Nanobody substitutions at a thioredoxin surface

A tryptophan sits in a loop just ahead of the paired cysteines of this target, a thioredoxin from Pirellulaceae, and the starting nanobody folds around it. All structures and binding effects described here are computed, not measured.

Target sequence: MVKKISESAFEREVLDADVPVLVDFYANWCAPCRKMTPMLDKLMSEAKGRYKVVKVDTETESELATQYRVTTLPTLIVFTRGRAGKPLVGVQDKLTLMMALGLV

Starting nanobody: EVQLVESGGGLVQPGGSLRLSCTASGMSWSSVPVGWYRQAPGNQRELAATIYDKGRTKYADSVKGRFTISRDKNTVYLQMNSLKPEDTAVYYCHLNGDTSHRGFKIYWGQGTQVTVSS

Here is the predicted structure of the unmutated complex.
Amino acid sequence: MVKKISESAFEREVLDADVPVLVDFYANWCAPCRKMTPMLDKLMSEAKGRYKVVKVDTETESELATQYRVTTLPTLIVFTRGRAGKPLVGVQDKLTLMMALGLV
Amino acid sequence: EVQLVESGGGLVQPGGSLRLSCTASGMSWSSVPVGWYRQAPGNQRELAATIYDKGRTKYADSVKGRFTISRDKNTVYLQMNSLKPEDTAVYYCHLNGDTSHRGFKIYWGQGTQVTVSS
Repeated sequence: MVKKISESAFEREVLDADVPVLVDFYANWCAPCRKMTPMLDKLMSEAKGRYKVVKVDTETESELATQYRVTTLPTLIVFTRGRAGKPLVGVQDKLTLMMALGLV
Repeated sequence: EVQLVESGGGLVQPGGSLRLSCTASGMSWSSVPVGWYRQAPGNQRELAATIYDKGRTKYADSVKGRFTISRDKNTVYLQMNSLKPEDTAVYYCHLNGDTSHRGFKIYWGQGTQVTVSS
């Protein structure tokens, strides 16, 4: 459902996107990270072109995580016009993510 | 305050062996993933080996059969055998520590240099 992005695709898929992009920095072993999956999948399915939802595996993309100062899993960041917003550290609810995306 | 201290790096000839160790201080022992990343000059940092909370291990394809990760209380080890020049890199200890039930904090060591050269 939510697309996994490597560092090689990050500029095109996130920084160059024409809409806000919610990026979920996660790891497969992180149970709190996995608990957000159904909510993130739903948020993506409701996007209708207004935003994107993608994820970055911090085990494989460790330098990308370091670049954006991800020191806690999960961390979510909304990118708008190629600029990172305030990191949302730890498990988040849907309303918080919708506010960060500018939907409410 | 959590600190990770790596040791065991150095200069070794091709075909040789080194044993890296990483000791955590300033935190309670936890059963979270611990492991080793490495970064060669001009390359991105890559995962070399990880040991997970139930003892399952994962290795990069380039080191399978040559490297063995293990752990003992608050120390994680990387036994590196049959070393090749391509293994030359800075090796970083990587530890995830428990926080509140909302996530896990990431810790990195300072790195230890491994050089494989004749």

Numbering runs sequentially along each chain, not by an antibody scheme. The target's Trp29 initially meets the binder's Pro33 in CDR1, Tyr52 in CDR2, and Asn96 and Phe104 in CDR3. CDR3 also makes backbone hydrogen bonds to the target's Thr71, Leu73 and Val91, while the framework reaches target residues Glu7, Glu59, Ser62, Glu63 and Thr66. Each variant is made from the best binder so far, the working design.

1. Judged against the starting design, Lys58Arg with Ile106Leu confers greatly diminished predicted binding. Lys58 in CDR2 only grazes the target's Glu59, whereas Ile106 in CDR3 pairs its backbone with Thr71 and packs against Thr71 and Leu73. The variant cannot be placed reliably on the target, so there are no new contacts to interpret.

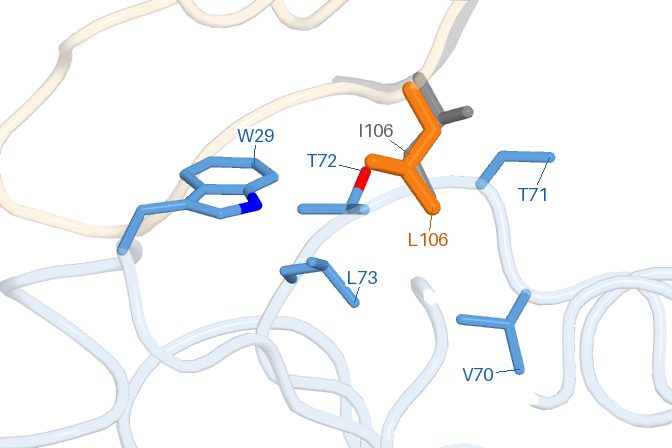
Ile106Leu near Trp29, Thr71 and Leu73, with the old side chain gray, the new one orange and target residues blue. Throughout, dashed lines are the polar contacts of just the one model drawn; a bond that most other predictions lack is treated as absent in the text.

2. Introducing Arg102Tyr into CDR3 lowers the predicted affinity. Arginine packs on the target's Val91 and hydrogen-bonds to its backbone, including a main-chain pairing. Tyrosine merely brushes Val91 and its surroundings. The long, flexible hydrogen-bond donor probably suits this exposed backbone better than a rigid ring.

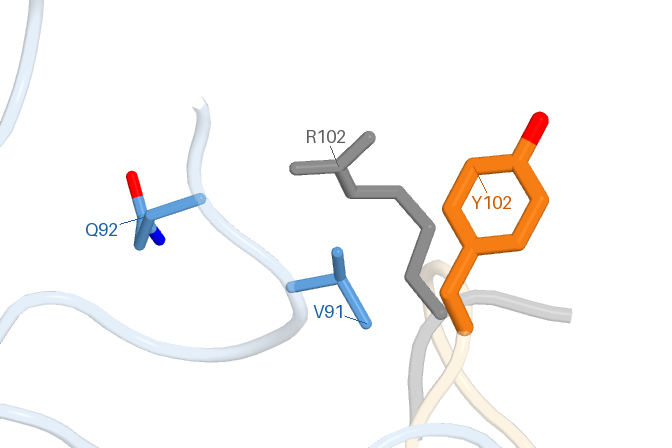
Arg102Tyr beside the target's Val91 and Gln92.

3. The Thr99Ile, Phe104Val variant looks like a far better binder in the prediction. Neither residue at 99 makes steady contact. Val104 gives up phenylalanine's contact with the target's Cys30 but keeps Trp29, Pro32 and the backbone bond to Leu73. The binder's Leu47 and Tyr52 now pack on the target's Glu59, although Tyr52 leaves Trp29. A smaller hydrophobe may seat the loop better, but the two substitutions cannot be separated. Both enter the working design.

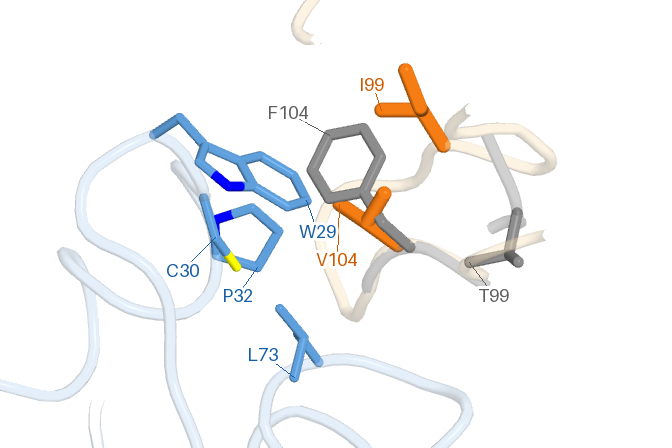
Phe104Val and Thr99Ile, with the target's Trp29, Cys30, Pro32 and Leu73.

4. For Ser100Asp with Ile106Pro, predicted affinity declines sharply. Position 100 loses its faint contact with the target's Pro32. Pro106 packs on Thr71 but loses the backbone bond to it, plausibly because proline has no amide hydrogen. Framework Tyr37 and Gln39 also lose their hydrogen bonds to the target's Glu59 and Glu63.

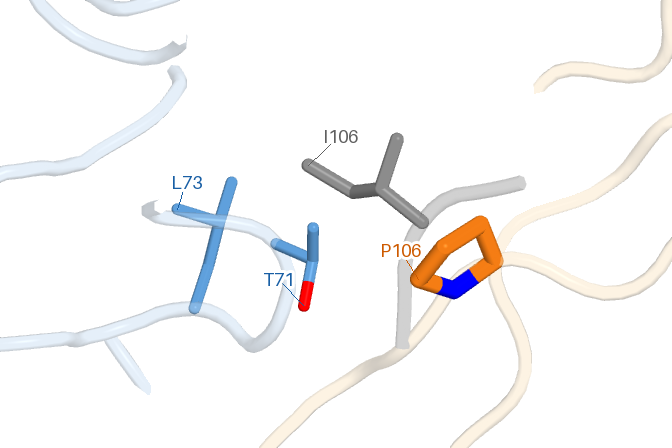
Ile106Pro beside the target's Thr71 and Leu73.

5. Against the working design, Gly103Ile confers diminished predicted binding. This CDR3 glycine lies loosely against the target's Pro32, Thr72, Leu73 and Pro74. Isoleucine packs on Thr72, and the binder's Val104 picks up the target's Cys30, so the contacts do not explain the loss.

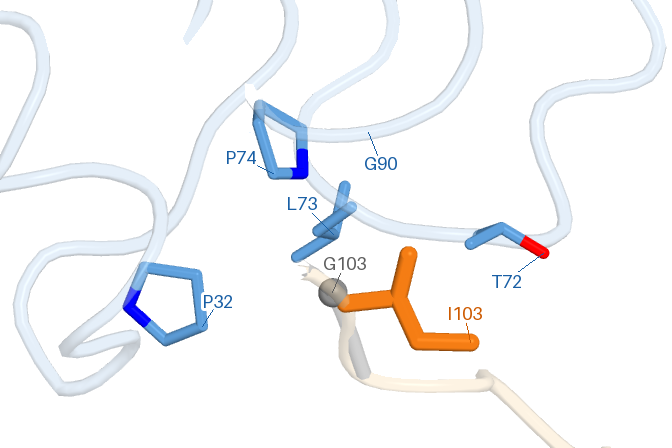
Gly103Ile among the target's Pro32, Thr72, Leu73, Pro74 and Gly90.

6. Introducing Val104Thr and Ile106Leu lowers the expected affinity greatly. Both backbone bonds survive. Thr104 trades the target's Pro32 for Cys30 and Leu73, and Leu106 adds Trp29 and Thr71. A hydroxyl may be unwelcome on this nonpolar patch, or leucine may fit poorly despite touching more.

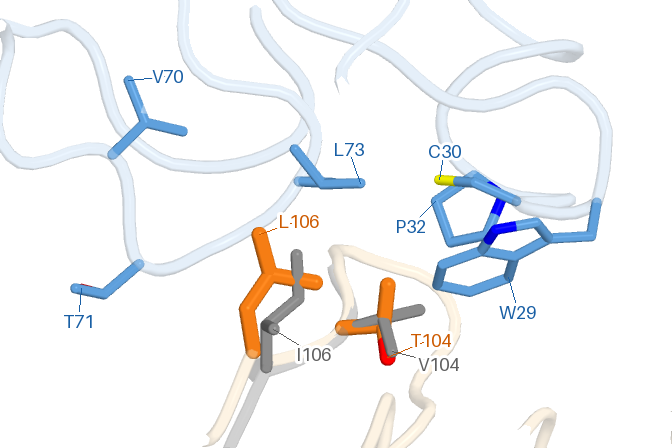
Val104Thr and Ile106Leu, with the target's Trp29, Pro32, Thr71 and Leu73.

7. The Asn96Asp variant looks, as modelled, like a far worse binder. Asparagine packs on the target's Trp29, but aspartate makes no steady contact and the pose shifts. The binder's His94 and Trp108 move onto Trp29, Pro33 leaves it, and Tyr37 loses the target's Glu59 and Ser62. The two side chains are similar in size, so the likely cause is the cost of burying a charge beside the indole.

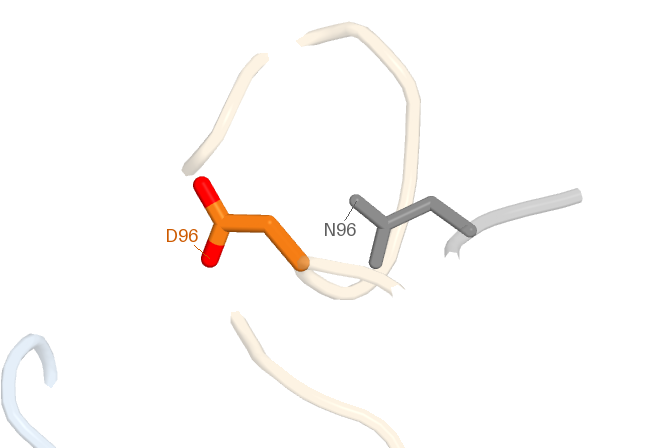
Asn96Asp, with the old binder laid onto the new pose and no target residue close enough to draw.

8. For Asn96Ala, predicted affinity improves. Alanine still packs on the target's Trp29, the binder's Tyr52 returns to that ring, and its Lys58 forms a salt bridge with the target's Glu59. Taken with the aspartate result, this suggests that a small nonpolar group suits the position. Ala96 joins the working design.

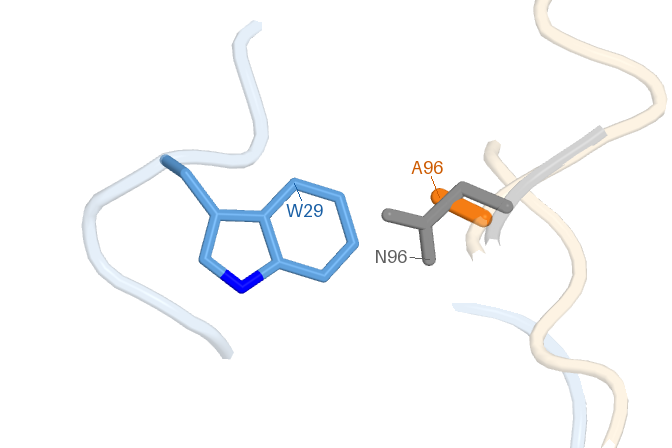
Asn96Ala beside the target's Trp29.

9. Relative to this new working design, Ser100Pro with Ile106Val confers much weaker predicted binding. Ile106 now reaches the target's Trp29 as well as Leu73. Valine, one carbon shorter, keeps Leu73 and the Thr71 backbone bond but misses Trp29. Pro100 loses serine's slight contact with the target's Pro32 and may constrain the loop, so either substitution could be responsible.

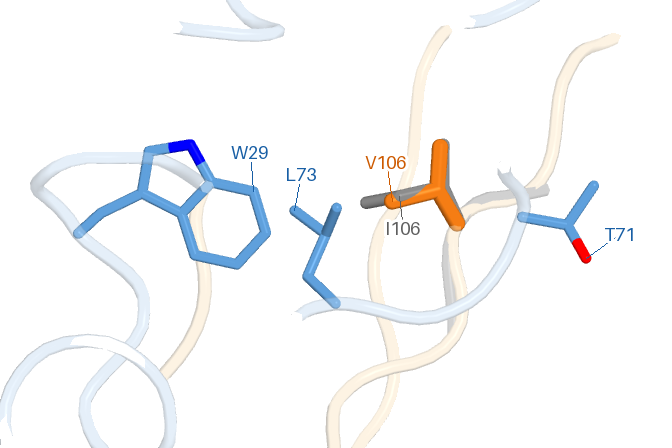
Ile106Val with the target's Trp29, Thr71 and Leu73.

10. Introducing Pro33Leu and Tyr52Trp lowers the computed affinity steeply. Leu33 still packs on the target's Trp29. Tyr52 packs on both Trp29 and Glu59 and hydrogen-bonds to the glutamate, whereas the bulkier Trp52 holds neither. The framework contacts also rearrange, with Gln44 switching from the target's Glu7 to Glu61.

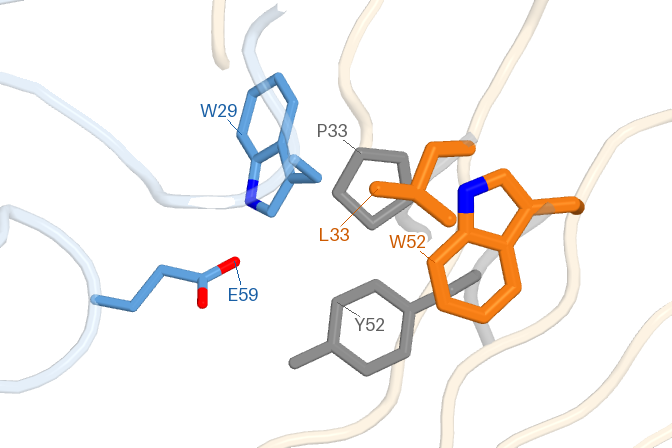
Tyr52Trp and Pro33Leu, with the target's Trp29 and Glu59.

11. The His101Asp variant looks neither better nor worse in predicted binding. This CDR3 histidine only skims the target's Pro32, Lys35 and Val91. Asp101 hydrogen-bonds to Lys35 through its backbone, but no salt bridge appears. The position seems peripheral, and histidine stays.

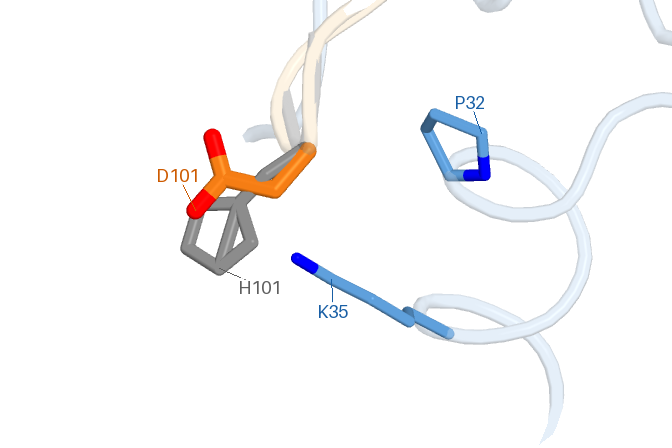
His101Asp near the target's Pro32 and Lys35.

12. For Gly103Ile, now on the Ala96 background, predicted affinity holds about steady. Isoleucine again replaces glycine's glancing contacts with packing on the target's Thr72. The earlier penalty does not recur, but that contact brings no net gain in either background, and glycine is kept.

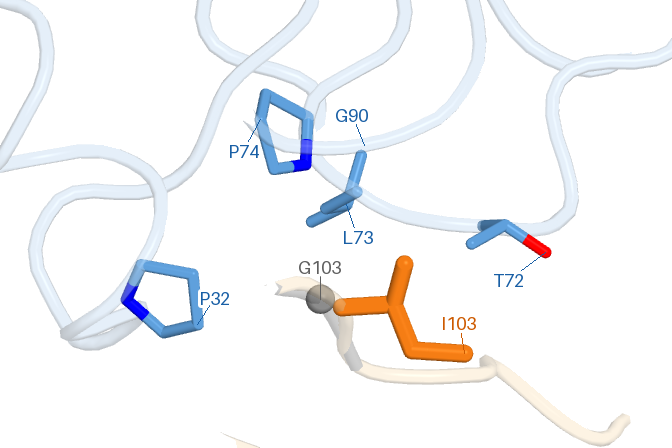
Gly103Ile with the target's Pro32, Thr72, Leu73, Pro74 and Gly90.

13. Judged against the working design, Lys105Arg confers essentially no change in predicted binding. This CDR3 lysine lies lightly against the target's Thr71 and Thr72, and arginine packs on Thr71. The charge is preserved and finds no acidic partner, which may be why little changes. Lysine remains.

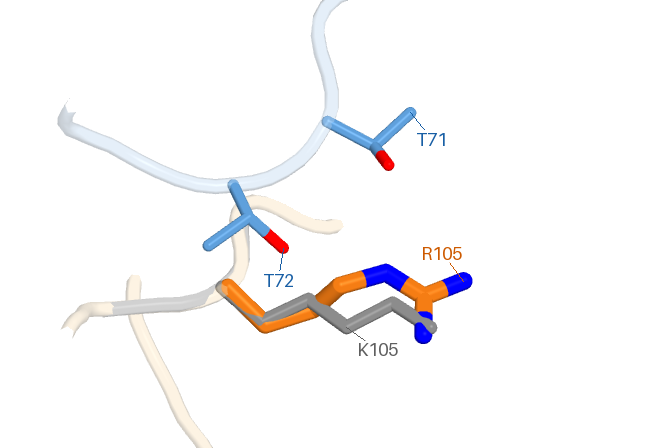
Lys105Arg beside the target's Thr71 and Thr72.

14. Introducing Tyr52Asn and Ser100Pro lowers the predicted affinity by a wide margin. No reliable pose emerges, so the new contacts are unknown. The variant removes the ring that spans the target's Trp29 and Glu59, but it also puts proline into CDR3 near the target's Pro32, and the effects cannot be apportioned.

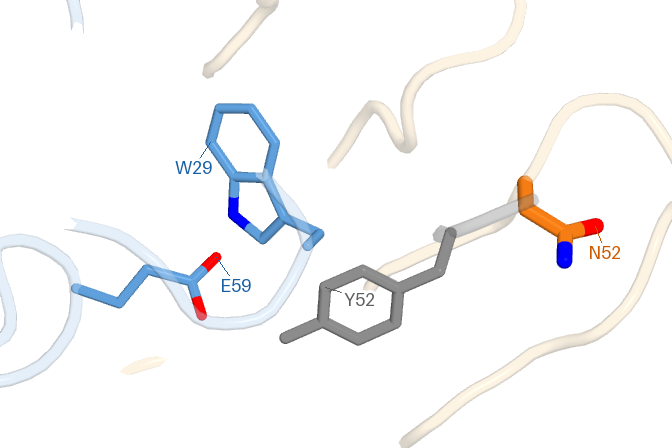
Tyr52Asn with the target's Trp29 and Glu59.

15. The Pro33Leu variant, this time with no other substitution, is modelled as a far worse binder. Both residues pack on the target's Trp29, so the contacts offer no explanation. Proline's compact ring or its restraint of CDR1 may be what matters. This substitution alone could account for the loss in variant 10.

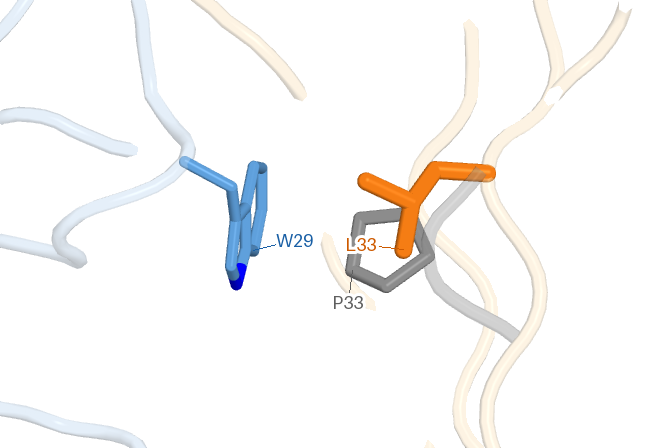
Pro33Leu against the target's Trp29.

16. For Tyr52Glu, predicted affinity declines heavily. Glutamate keeps none of tyrosine's contacts with the target's Trp29 and Glu59, and framework Arg45 loses its hydrogen bonds to the target's Ser62 and its packing on Glu63. Losing the ring and hydroxyl is probably costly, and placing one carboxylate near another may add repulsion.

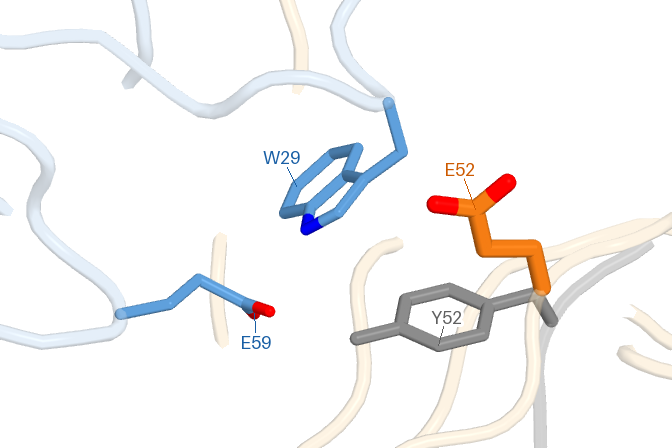
Tyr52Glu near the target's Trp29 and Glu59.

17. Against the working design, Pro33Tyr with Val104Ile confers diminished predicted binding. Tyr33 still packs on the target's Trp29, and Ile104 adds Cys30 to valine's contacts, but the binder's Ile106 loses Trp29. Two larger side chains may crowd the indole, though neither is isolated here.

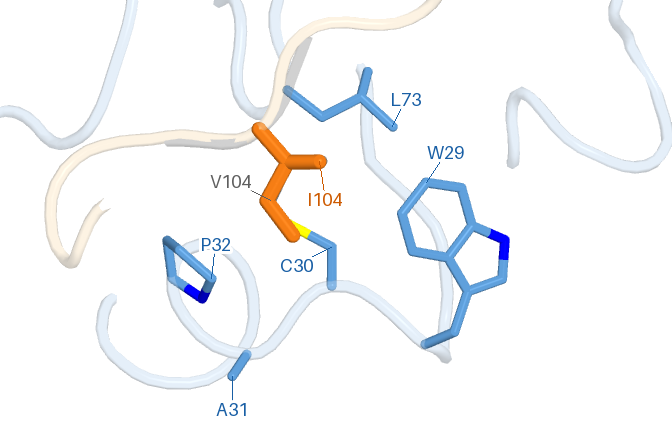
Val104Ile with the target's Trp29, Cys30, Ala31, Pro32 and Leu73.

The best design overall is variant 8, carrying Asn96Ala, Thr99Ile and Phe104Val. It has a confidently modelled interface and is predicted to bind far better than the start.

Final sequence: EVQLVESGGGLVQPGGSLRLSCTASGMSWSSVPVGWYRQAPGNQRELAATIYDKGRTKYADSVKGRFTISRDKNTVYLQMNSLKPEDTAVYYCHLAGDISHRGVKIYWGQGTQVTVSS

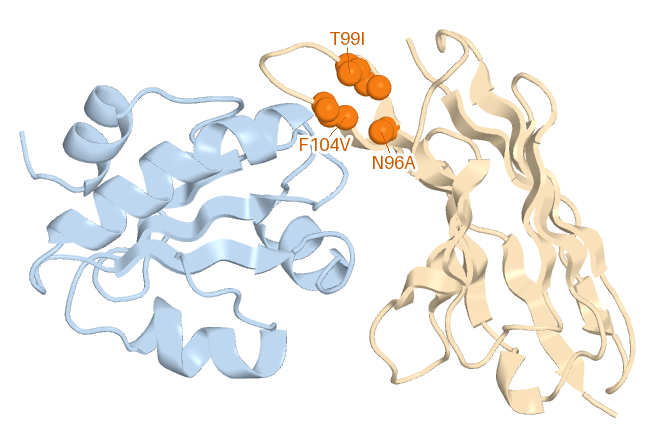
The final complex, target pale blue and binder pale orange, with side chains that differ from the start as orange spheres.

The predictions favor a close, largely nonpolar fit around the target's Trp29: proline at binder position 33, alanine at 96, valine at 104 and isoleucine at 106. The case for Val104 and Ile106 rests on paired substitutions, and Ile99 may be either a contributor or a passenger. Tyr52 supplies a ring for Trp29 and a hydrogen bond for the target's Glu59, which also pairs with the binder's Lys58.

The favored design keeps the backbones of Arg102, Val104 and Ile106 bonded to the target's Val91, Leu73 and Thr71, respectively. Its polar framework residues Tyr37, Gln39, Gln44 and Arg45 hold the target's Glu7 and the stretch from Glu59 to Thr66. Binder positions 101 and 105 tolerate the substitutions tried. The predictions argue against acids at 52 or 96, larger residues at 33, tyrosine at 102 and, less certainly, proline at 100 or 106. Extra contacts alone do not ensure better predicted binding here.